Reading a nanobody interface, mutation by mutation

The target is an immunity protein 35 domain-containing protein from Actinoallomurus, possibly just one domain of it: MHSMTREAATRIAKLFIERTFPADQYPRIVIIDSATIESPCGWMFVYTTEKALETRDSNYGLIGAGPVLVRREDGRIVEFSSKYTPQAALQAYEQDPARFPSNG

The starting binder is a nanobody of 120 residues: QVQLVESGGGLVQAGGSLRLSCAASGFTFSSHAMGWYRQAPGKQRELVAAITSGGGTQYADFVEGRFTISRGNAKNTVYLQMNSLSVEDTAVYYCATFEWEGGYYHVAYWGQGTQVTVSS

The site is mostly loop. One target stretch runs from helical Ser58 and Asn59 through Gly61 and Ile63 to Pro67, and another from Ser82 to Pro86, with Ile32 and the strand residues Val46 and Thr48 also contributing. The nanobody's second binding loop, CDR2, meets target Asn59, Gly61 and Ile63, while its third, CDR3, spans both stretches. Numbering is sequential along each chain and follows no antibody scheme. Every structure and outcome here is computed, not measured. Each variant is built on and compared with the best design so far, the incumbent.

The predicted affinity of F98V is compromised. Binder Phe98, in CDR3, rests against target Ile63, and valine keeps that contact. The smaller side chain probably covers this hydrophobic residue less well than the ring does. The starting design stays.

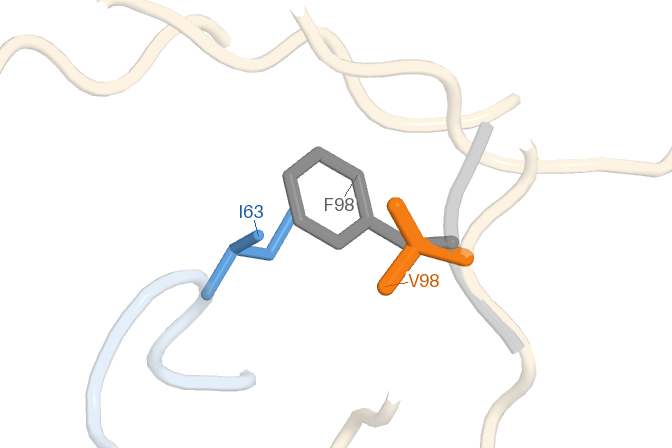
F98V beside target Ile63, with the old side chain gray, the new one orange and the target blue. Here and below, any dashes link polar atoms that lie close in one sampled model; the discussion ignores those that don't recur across predictions.

Binding strength for G103L+H106Q is predicted to be about level with the incumbent. In CDR3, Leu103 keeps glycine's backbone hydrogen bond to target Thr48 and adds packing against Ile32, Leu53 and Arg56, while Gln106 touches target Thr85 as histidine did. The added contacts bring no clear net benefit, and neither mutation is kept.

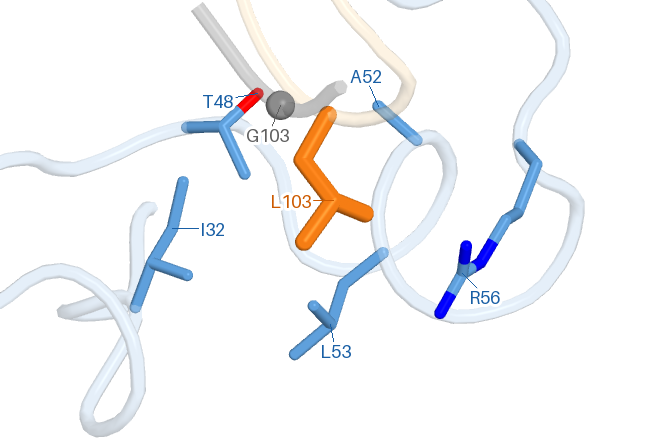
G103L with target Ile32, Thr48, Leu53 and Arg56.

T52F+S53K pushes predicted binding upward. Binder Thr52 and Ser53, in CDR2, both give up hydrogen bonds to target Asn59. Instead, Phe52 lies across target Asn59, Gly61 and Ile63, and Lys53 leans on Asn59. A ring covering this loop may be worth more than bonds that water can replace, though neither mutation is tested alone. This variant becomes the incumbent.

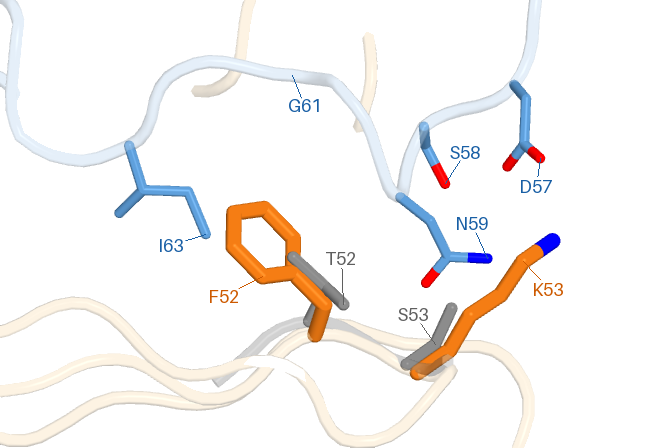
T52F+S53K with target Asn59, Gly61 and Ile63.

Y105R is classed as strongly affinity-reducing in the prediction. Binder Tyr105, in CDR3, hydrogen-bonds to target Ser58 and fits against Ser58, Gly61 and Ile63. With arginine, no reliable bound arrangement emerges. A flexible, charged chain is probably a poor substitute for a ring on this uncharged patch, and tyrosine stays.

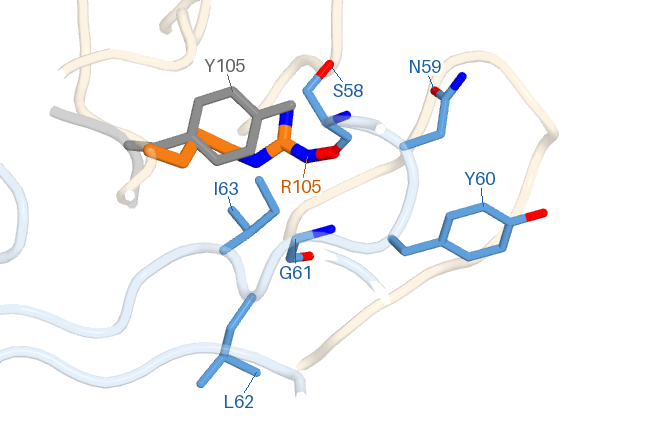
Y105R with the target stretch from Ser58 to Ile63.

Computed affinity for F98L+H106A is reduced, so the incumbent stands. Binder Leu98 still meets target Ile63, but Ala106 only grazes target Thr85, where histidine made fuller contact. New contacts elsewhere, including a hydrogen bond from binder Asp61 to target Tyr26, do not compensate. Either lost ring could be responsible.

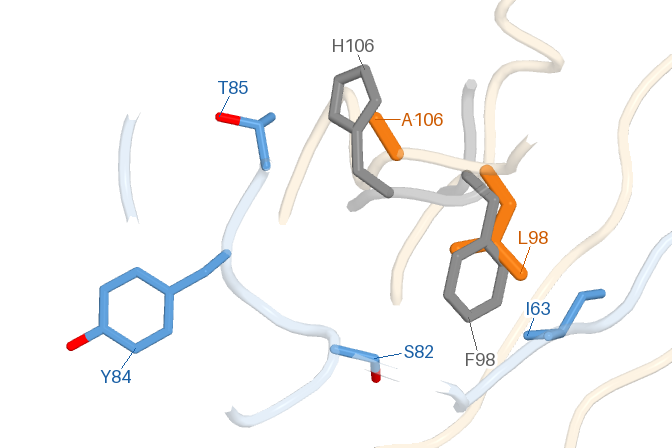
F98L+H106A with target Ile63, Ser82, Tyr84 and Thr85.

Modelled binding for F98W+Y105T seems far weaker than for the incumbent, and the pair is dropped. Both original rings touch target Ile63, and the variant cannot be placed on the target with confidence. Losing binder Tyr105 is a plausible cause, given Y105R, but the larger ring at 98 may also contribute.

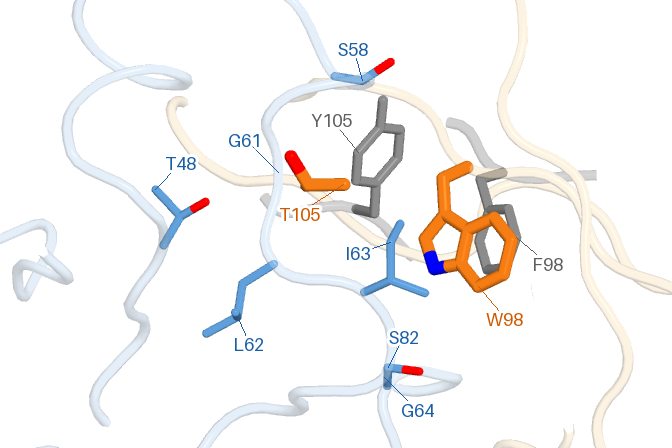
F98W+Y105T with target Ser58, Gly61 and Ile63.

G54Y pushes expected binding sharply downward. Binder Gly54, in CDR2, hydrogen-bonds through its backbone to target Asn59. Tyrosine replaces that bond with packing, and neighbouring Lys53 loses its own contact with Asn59. The bulky ring may disturb the shape of the loop, so glycine is retained.

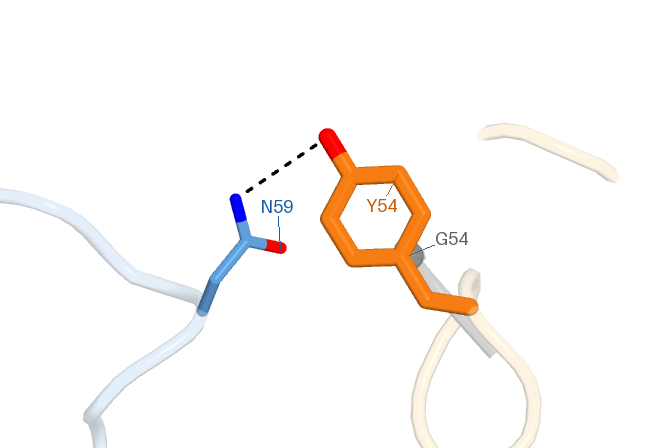
G54Y beside target Asn59.

V107T is predicted to be affinity-enhancing. Binder Val107, in CDR3, hardly reaches target Ser82 and Lys83. Threonine is similar in shape but swaps a methyl for a hydroxyl. It hydrogen-bonds to Ser82, and the two backbones also bond to each other. Matching a polar partner without adding bulk likely explains the gain, and the mutation is carried forward.

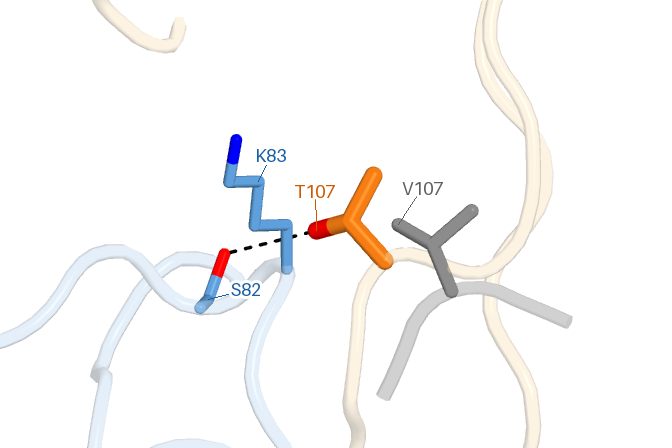
V107T with target Ser82 and Lys83.

Expected affinity for F52H+Q58M is compromised. In CDR2, His52 gains hydrogen bonds to the target backbone at Asn59 and Gly61 but stops packing against Gly61. Binder Met58 still touches target Ile63, yet lacks glutamine's bond to its backbone. Either the more polar ring or that missing bond could account for the decline. The incumbent holds.

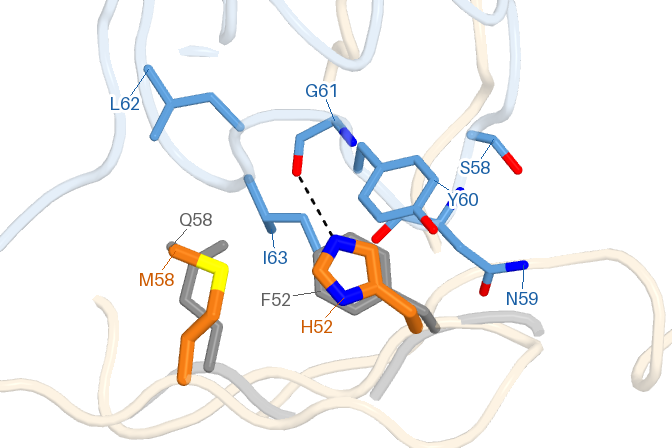
F52H+Q58M with target Asn59, Gly61 and Ile63.

Computed binding strength for G103Q+Y104W roughly matches the incumbent, which stays. Binder Gln103 keeps the backbone bond to target Thr48 and reaches Ile32, Leu53 and Arg56, as leucine did. Next along CDR3, Trp104 preserves tyrosine's contacts with target Ile32, Val46 and Pro86, suggesting that this hydrophobic patch accepts either large ring.

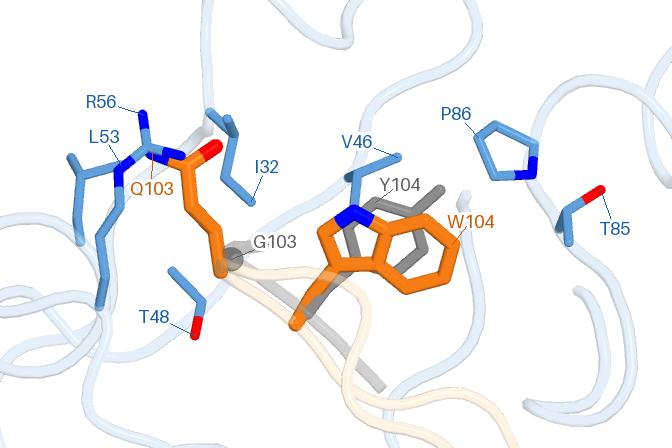
G103Q+Y104W with target Ile32, Val46, Leu53, Arg56 and Pro86.

W100G moves predicted binding essentially nowhere. Binder Trp100, in CDR3, lies against target Asp57, Ser58 and Gly61, whereas glycine makes no lasting contact. Some other interactions disappear too, but CDR2 gains new ones, including Phe52 against target Tyr60. These may compensate, or the tryptophan may simply contribute little. The mutation is not adopted.

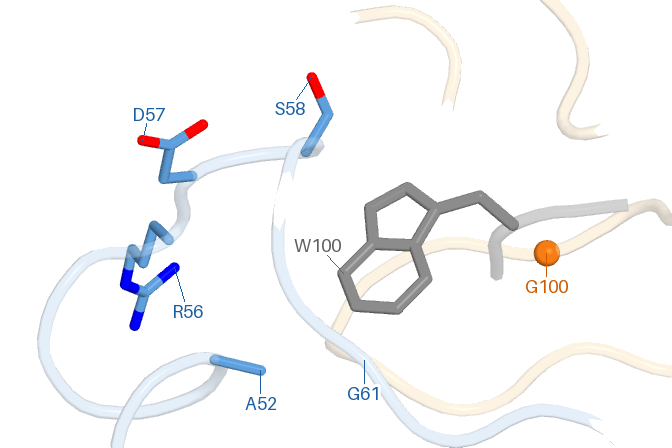
W100G with target Asp57, Ser58 and Gly61.

G54Y+H106Q is modelled as strongly affinity-reducing and is set aside. Binder Tyr54 again loses the backbone bond to target Asn59. Binder Gln106 leaves target Thr85 for Lys83, touching it and bonding to its backbone. Since G54Y alone causes a large drop, it is the likelier cause here.

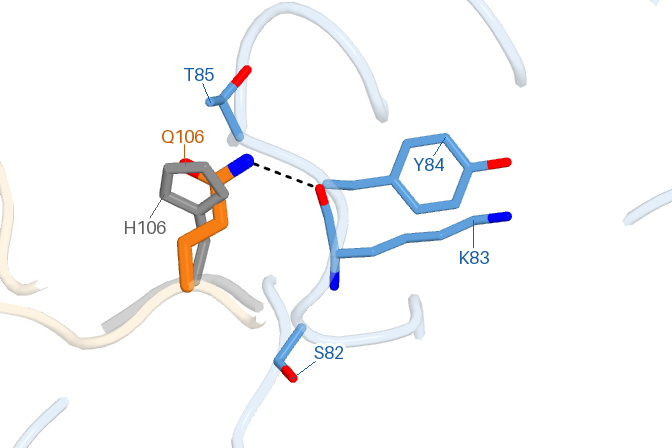
H106Q with the target stretch from Ser82 to Thr85.

Predicted affinity for Y105W is severely compromised. Binder Tyr105 bonds to the backbone of target Ser58 while covering Gly61 and Ile63, and tryptophan leaves no trustworthy complex to inspect. Being aromatic is apparently not enough: tyrosine's size, its hydroxyl or both seem to matter. The incumbent is unchanged.

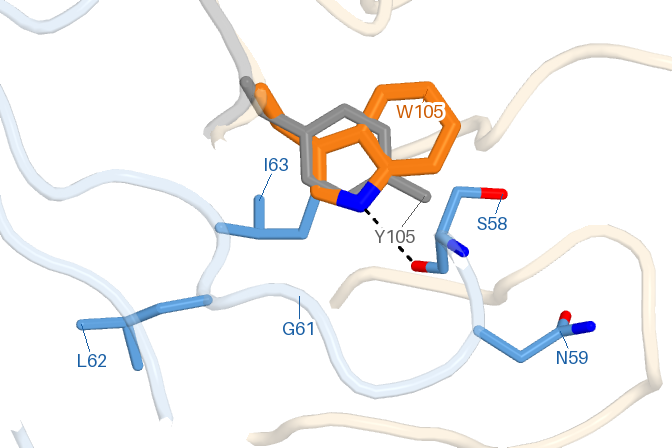
Y105W with target Ser58, Gly61 and Ile63.

Binding for G54I+Y104T is computed to be far weaker than for the incumbent. Binder Ile54 touches target Asn59 without the backbone bond, and Thr104 reaches only target Val46, giving up Ile32 and Pro86. A branched residue may strain CDR2 while a short one leaves the hydrophobic patch uncovered. Neither is kept.

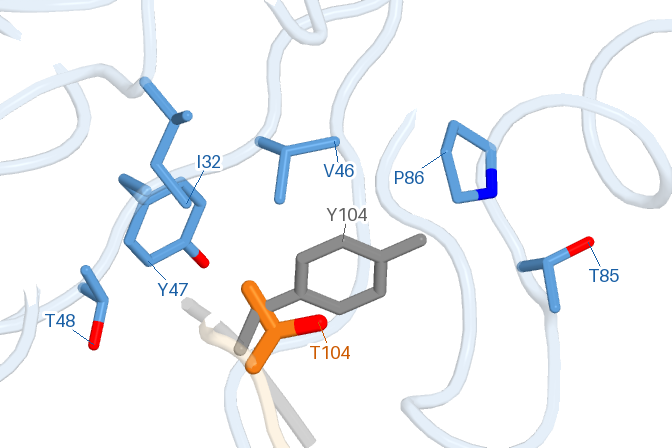
Y104T with target Ile32, Val46 and Pro86.

G54N leaves expected binding basically where it is. Unlike tyrosine or isoleucine, binder Asn54 preserves the backbone bond to target Asn59 while also packing against it. Asparagine readily adopts backbone angles otherwise typical of glycine, which may explain why it is tolerated. With no clear gain, Gly54 stays.

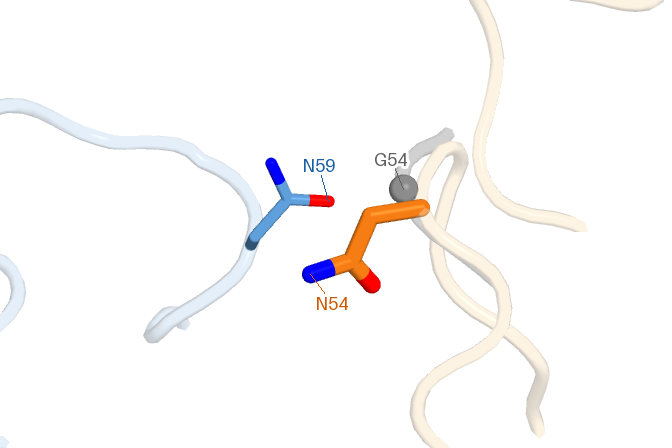
G54N beside target Asn59.

W100Y+H106Y is classed as affinity-enhancing in the prediction and becomes the incumbent. Binder Tyr100 retains only target Ser58 from tryptophan's contacts, Tyr106 sits against target Thr85 as histidine did, and binder Gly103 loses its bond to target Thr48. The contacts do not explain the gain, and neither mutation can be credited alone.

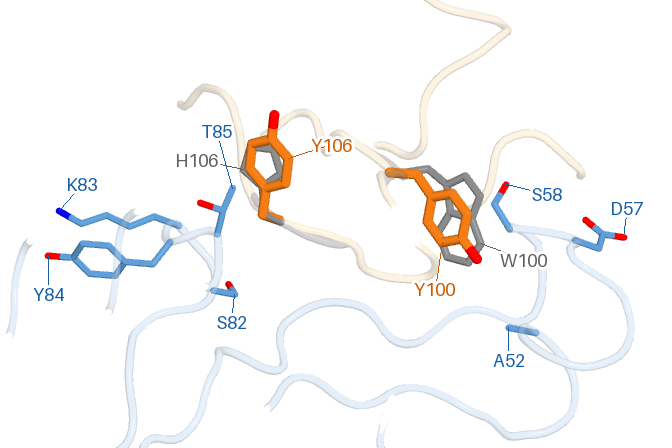
W100Y+H106Y with target Asp57, Ser58, Lys83 and Thr85.

Modelled affinity for F52W+Y104L is greatly reduced, and no dependable binding geometry is found. In the incumbent, which stays, Phe52 covers target Asn59, Gly61 and Ile63, while Tyr104 now touches target Val46, Pro67 and Pro86 and bonds to the backbone of Tyr84. Tryptophan may crowd its site, and leucine offers neither ring nor hydroxyl, but the effects cannot be separated.

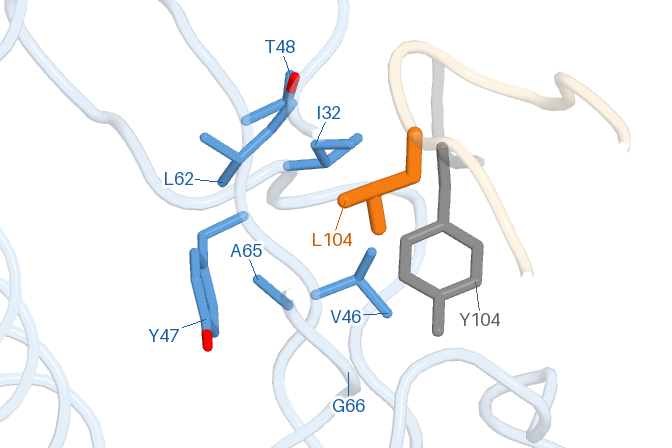
Y104L with target Ile32, Val46, Leu62 and Ala65.

Predicted binding strength for F52S+Y100F is far below that of the incumbent. Binder Ser52 hydrogen-bonds to target Asn59 but surrenders the ring's packing. Binder Phe100 extends from target Ser58 to Arg56 and Asp57, while binder Thr107 loses its bonds to target Ser82. Removing the ring at 52 seems the likelier cause, since position 100 earlier tolerates even glycine. The pair is rejected.

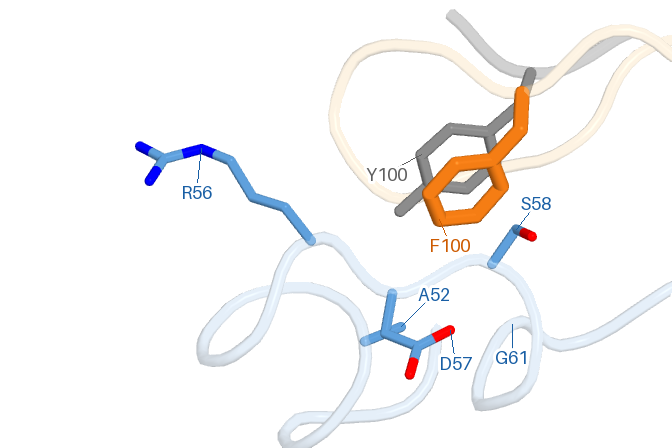
Y100F with target Arg56, Asp57 and Ser58.

The best design overall carries T52F+S53K+W100Y+H106Y+V107T and is predicted to bind far better than the start, with a confidently modelled interface: QVQLVESGGGLVQAGGSLRLSCAASGFTFSSHAMGWYRQAPGKQRELVAAIFKGGGTQYADFVEGRFTISRGNAKNTVYLQMNSLSVEDTAVYYCATFEYEGGYYYTAYWGQGTQVTVSS

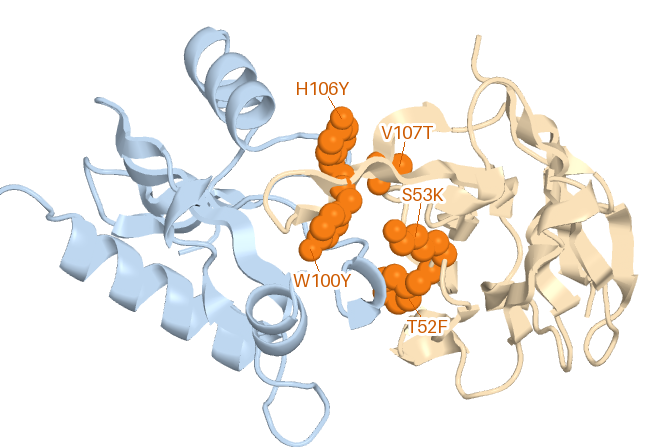
The final complex, with the target pale blue, the binder pale orange and the side chains that differ from the start as orange spheres.

The predictions favor a binder that surrounds target Ile63 and covers the loop beside it with rings of a fitting size. Binder Phe52, Phe98 and Tyr105 do this, supported by Leu47, Ala50 and the backbone-binding Gln58. Tyr105 has the strongest case, as every variant replacing it fares far worse. Phenylalanine beats valine at 98, while the preference for phenylalanine at 52 rests on paired mutations.

Around that core, the predictions favor glycine or asparagine at binder position 54, preserving the backbone bond to target Asn59, and threonine at 107, joining framework Tyr37 in bonding to target Ser82. A large aromatic residue at binder position 104 appears to suit target Val46 and Pro86. Binder positions 100, 103 and 106 look more permissive, with tyrosines at 100 and 106 favored together. The changes to avoid are replacing Tyr105, shrinking the rings at 52, 98 or 104, and putting a bulky side chain at 54.